User: The target is a Bacillaceae protein containing a tetratrico peptide repeat group 5 domain: MLDKAKHLLQENQFEKALTILVKLVEASPSHAETNFYCAVSHDAIGMEREAIPYYENALSNDINGELREKTFVQLGSSYRCIGHYENAKTTLEKGAEEFPENSAIKAFLALTLHNLNQDENALTMLLNLLFTSSSDPWISKYKPALEFYSANLEKTW

The starting minibinder is: SEVERLAREAQRRKRELKEAADELFAFLEEVERGLPAELSDSDPQFARDLDEIGEAAERFFAALQDWIEAQ

What is the site like?

Advisor: It is mostly helical, mixing hydrophobic side chains with polar and charged ones. The starting binder has no reliable placement on it. All structures and binding effects here are computational predictions, not experimental measurements.

User: In the first trial, does the binder with A21V and G54R retain, exceed or fall short of the starting binding?

Advisor: It probably falls short, by prediction. Valine adds bulk to helix 1 and arginine adds charge to helix 2, but neither design docks convincingly, so contacts cannot explain the difference. The start remains the running best.

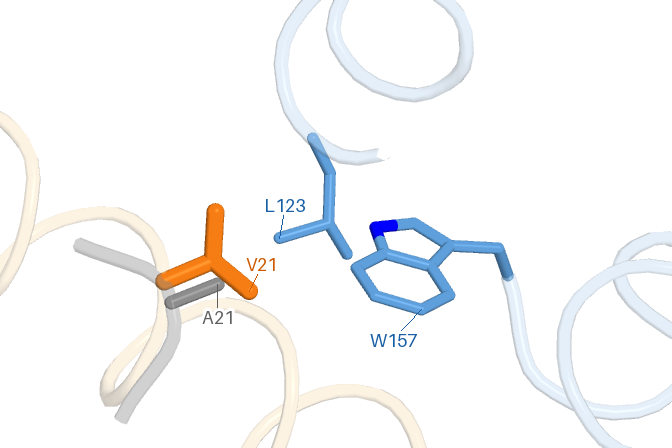
A21V near target L123 and W157, with the old side chain gray, the new one orange and target residues blue. In every panel, a dashed line is a polar contact in that particular model; only those that persist from model to model count as bonds in the text.

User: Is it a worse binder after L35F and G54R?

Advisor: No, it is predicted to bind better, and a credible pose appears. The loop's F35 rests against target V73, A104 and F108, while R54 lies against target W138. A larger hydrophobic side chain may anchor the loop, though neither edit is tested alone. Both carry forward.

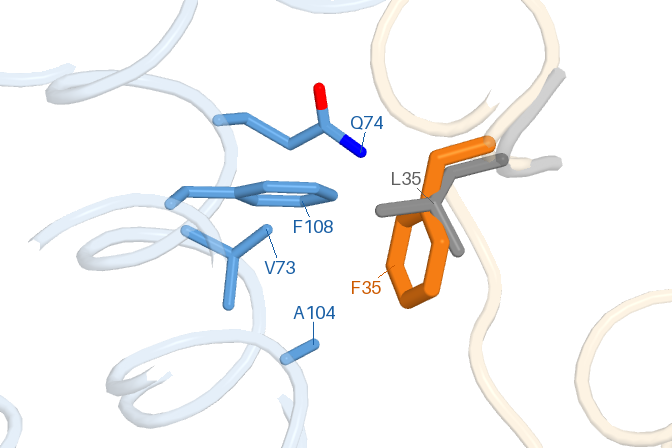
L35F with target V73, Q74, A104 and F108.

User: Is binding gained or reduced with E58I and W67E?

Advisor: Neither; predicted binding is about unchanged. In helix 2, I58 keeps glutamate's contact with target W138 but loses Y142, and W67 only grazed the target, so E67 gives up little. Binder F61 gains target W138 while binder F25 loses A110 and L126, perhaps an even trade. The running best stays.

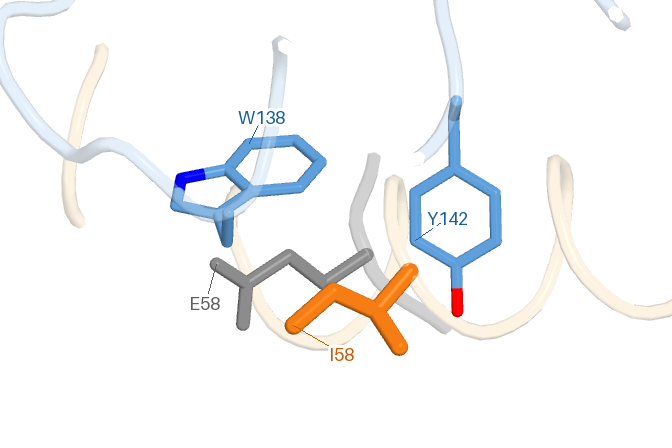
E58I with target W138 and Y142.

User: Do F25K and R54G retain the running best's binding?

Advisor: They fall far short in the prediction, and the pose becomes uncertain. F25, in helix 1, sat among target A110, L111, H114, A122, L123 and L126, a greasy patch likely to disfavor lysine's charge. Glycine also removes R54's contact with target W138, so either edit could be responsible.

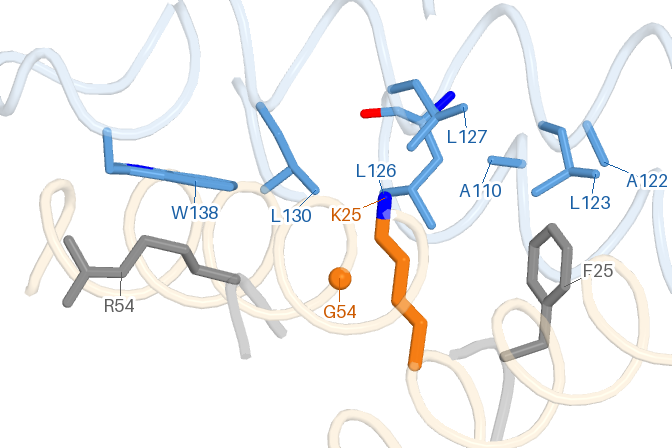
F25K and R54G overlaid on the earlier pose, with target A110, L123, L126 and W138.

User: Is the binder worse after F46Q and R54F?

Advisor: Yes, it is expected to bind worse. F46, in helix 2, covered target S103 and A104, whereas polar Q46 makes no lasting contact. F54 reaches target L130 as well as W138, but binder I53 loses L130 and binder F25 loses A110 and L126. The new ring apparently cannot offset these losses.

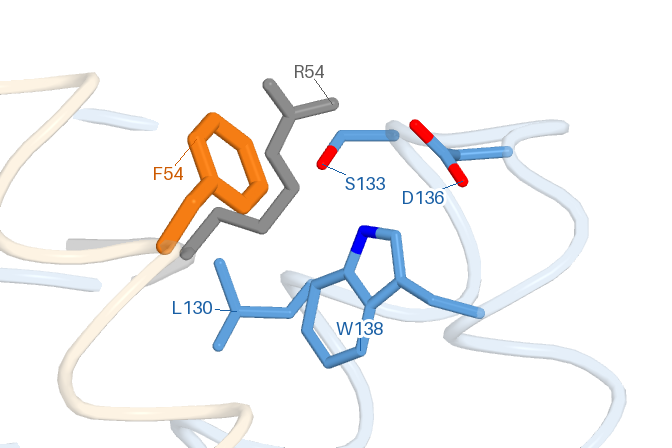
R54F with target L130, S133, D136 and W138.

User: Is binding gained or reduced with L28F and R54W?

Advisor: Greatly reduced, by prediction, with no dependable pose. Helix 1's L28 fitted against target A107, L111 and L126, and R54 against W138. Bulky rings may crowd either spot.

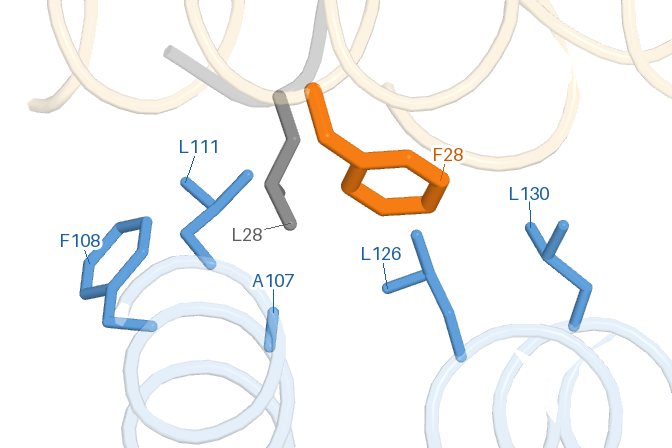
L28F with target A107, F108, L111, L126 and L130.

User: Do L28W and E58I exceed the running best?

Advisor: They fall far short in computed binding, and docking becomes unreliable. E58 had touched target W138 and Y142, but E58I was tolerated alongside W67E. Suspicion therefore falls on tryptophan, probably too large for leucine's place beside target A107 and L111.

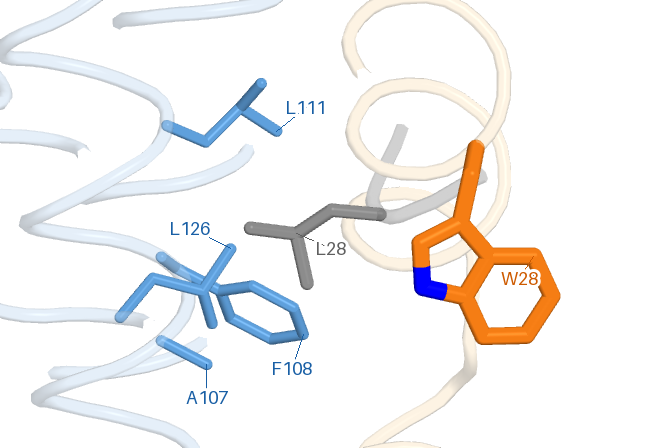
L28W overlaid on the earlier pose, with target A107, F108, L111 and L126.

User: Is the binder worse after F46Y and L50V?

Advisor: Yes, predicted binding is far worse, with no settled placement. Tyrosine adds a hydroxyl where F46 met target S103 and A104, and valine shortens a helix 2 side chain that just brushed target L130. Position 46 may dislike polarity, as F46Q also suggests, but valine could weaken the helix too.

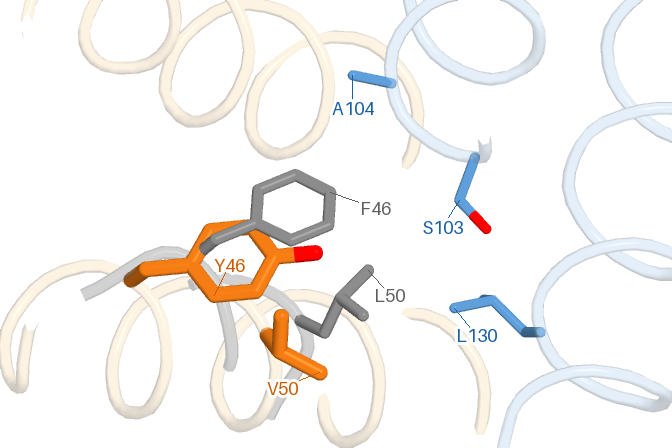
F46Y and L50V overlaid on the earlier pose, with target S103, A104 and L130.

User: Is binding gained or reduced with F25L and E29F?

Advisor: Sharply reduced in the model, which no longer places the binder with confidence. Leucine may underfill F25's patch around target L111 and L126. Further along helix 1, E29 touched target L111 and formed a salt bridge with R80, which phenylalanine cannot replace.

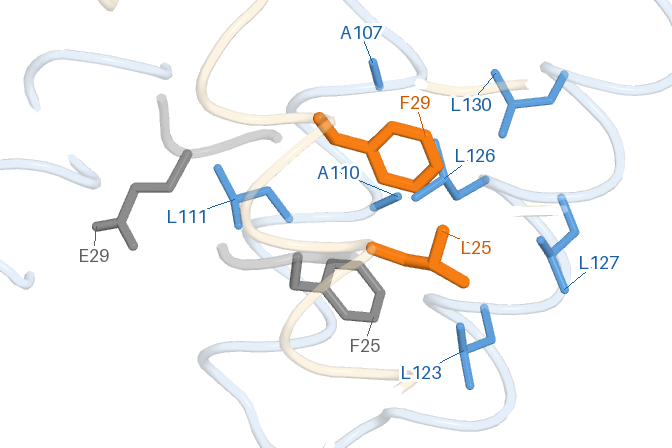
F25L and E29F overlaid on the earlier pose, with target A110, L111, L123 and L126.

User: Do E32D and Q65K retain the running best's binding?

Advisor: They are predicted to fall far short, leaving the pose in doubt. E32, in helix 1, hydrogen-bonded to target S77, paired with R80 and lay against F108 and L111. Aspartate keeps the charge but may lack the reach. Helix 2's Q65 only skimmed target Y142, though its edit could contribute.

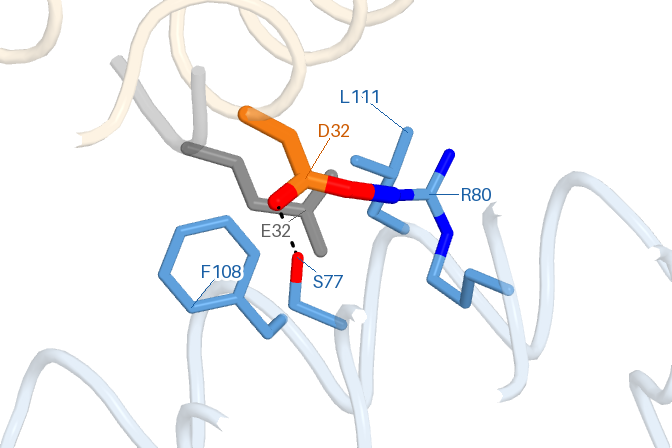
E32D with target S77, R80, F108 and L111.

User: Is the binder worse after E32K and L39F?

Advisor: Yes, far worse by prediction, with no trustworthy pose. Lysine replaces E32's salt bridge with a positive charge that probably repels target R80. The loop's L39 hardly reached target K70, and the effect of enlarging it is unclear.

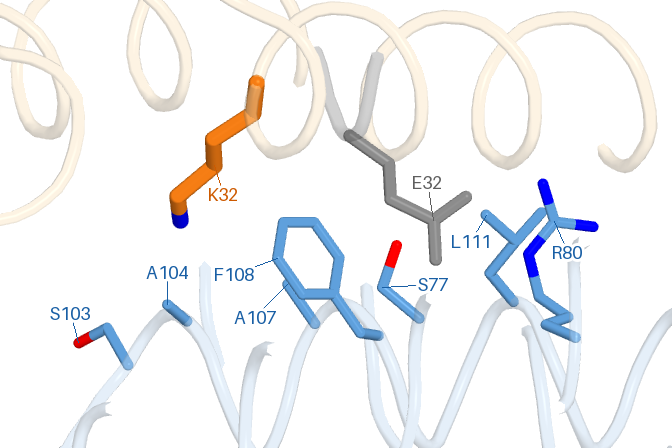
E32K overlaid on the earlier pose, with target S77, R80, F108 and L111.

User: Is binding gained or reduced with K14Y and A37S?

Advisor: Gained, by a large predicted margin. In helix 1, K14 scarcely met target T156 and W157, whereas Y14 lays its ring against L123 and W157. In the loop, A37 touched target V40 and Q74; S37 contacts K70, V73 and Q74, adding hydrogen bonds to Q74, including through the backbone.

The pose shifts, bringing binder F35 against target F14, V40 and A44 and moving binder D22 away from the like-charged target D119. Both edits plausibly help, and both enter the running best.

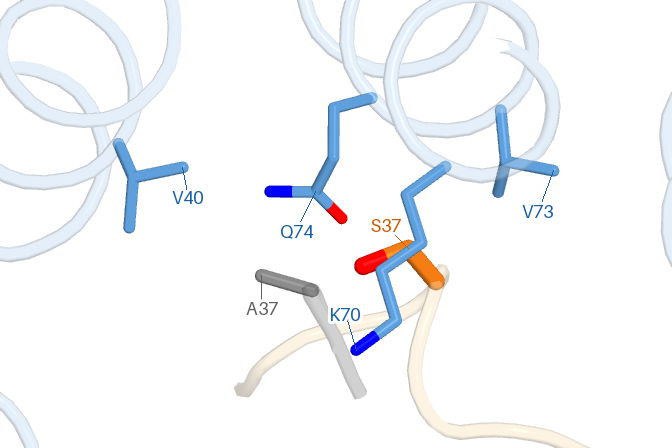
A37S with target V40, K70, V73 and Q74.

User: Do P36T and R54L exceed that running best?

Advisor: They fall far short in predicted binding, and the pose moves. The loop's P36 touched target V73, Q74 and F108; T36 keeps only Q74, though with a backbone hydrogen bond. R54, in the running best, hydrogen-bonds to target L130's backbone and forms a salt bridge with D136. L54 trades those bonds for nonpolar contact with L130, W138 and I139. Binder E32 also loses its bond to target S77, so the damage seems widespread.

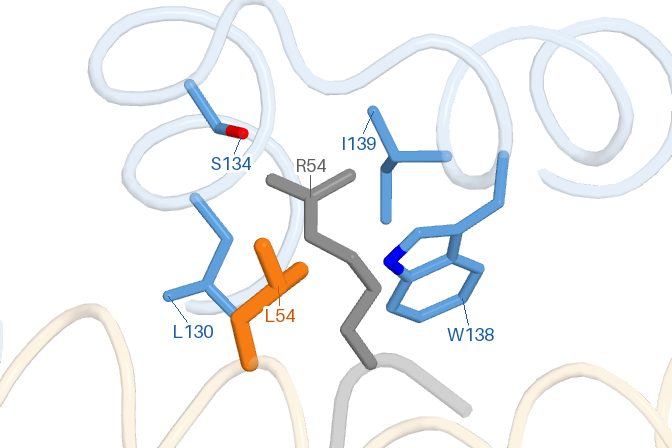
R54L with target L130, S134, W138 and I139, the old binder overlaid on the new pose.

User: Is the binder worse after V31K and D41E?

Advisor: Yes, modelled binding is worse. Helix 1's V31 lightly touched target F108, and K31 has no stable contact. In the loop, E41 keeps aspartate's hydrogen bond to target S103 and adds some packing there. These small changes do not clearly explain the decline.

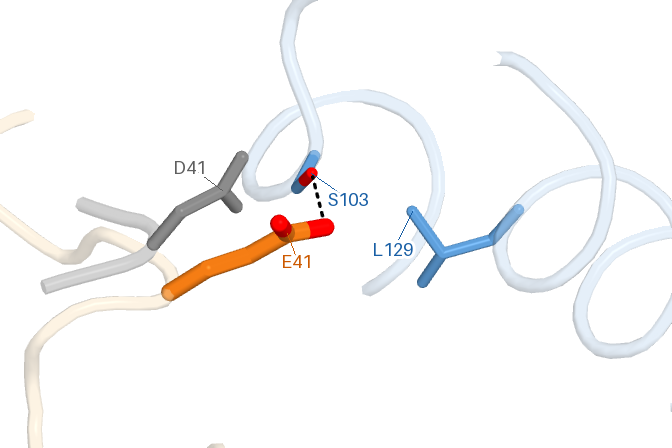
D41E with target S103 and L129.

User: Is binding gained or reduced with I53V and E58H?

Advisor: Much reduced, by prediction, and the placement is unresolved. In helix 2, I53 leaned on target L130 and E58 on Y142. Valine may be too short and histidine's ring may fit poorly, but their effects cannot be separated.

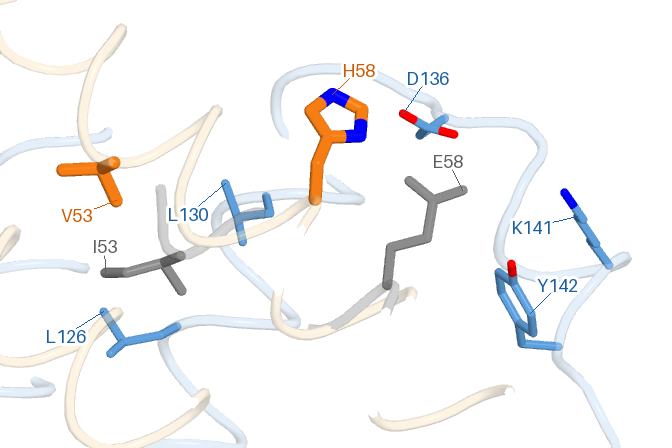
E58H and I53V overlaid on the earlier pose, with target L126, L130, K141 and Y142.

User: Do F25E and R54K retain the running best's binding?

Advisor: They fall far short in the prediction, without a convincing pose. Glutamate brings charge to F25's largely hydrophobic patch of target A110, L111, H114 and L126. Lysine keeps R54's charge but may not bond to both target D136 and L130's backbone as arginine does.

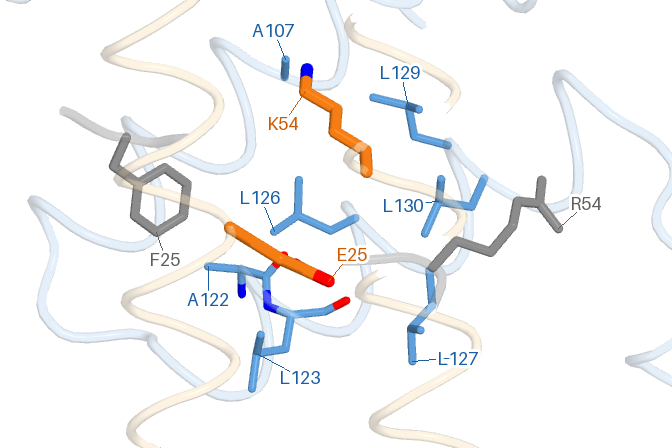
F25E and R54K overlaid on the earlier pose, with target L123, L126, L129 and L130.

User: Which design is best overall?

Advisor: The one carrying K14Y, L35F, A37S and G54R, with a confidently modelled interface and far better predicted binding than the start: SEVERLAREAQRRYRELKEAADELFAFLEEVERGFPSELSDSDPQFARDLDEIREAAERFFAALQDWIEAQ

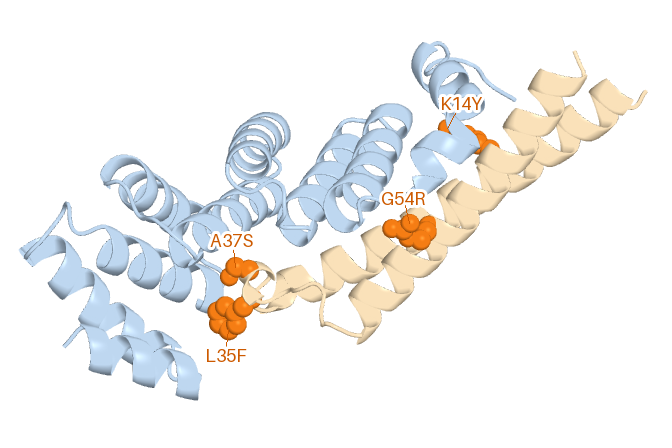
The final complex, with the target pale blue, the binder pale orange and side chains that differ from the start as orange spheres.

User: What does this target want from a binder?

Advisor: The predictions favor broad hydrophobic contact with well-placed polar bonds, although paired edits leave individual preferences tentative. On helix 1, that means aromatic Y14 by target L123 and W157, F25 and the smaller L28 around target L111, and a full-length acid, E32, for target S77 and R80. In the loop, F35 and P36 supply nonpolar surface while S37 bonds to target Q74.

On helix 2, they favor F46 by target A104, I53 by L130, and arginine at 54 for D136 and L130's backbone. Binder F60, F61, L64 and I68, never edited, cover the target's aromatic-rich surface around Y142, F148 and Y149.

The predictions argue against charge or a smaller side chain at binder position 25, rings at 28, polar groups at 46, a shorter or positive residue at 32, and replacing R54.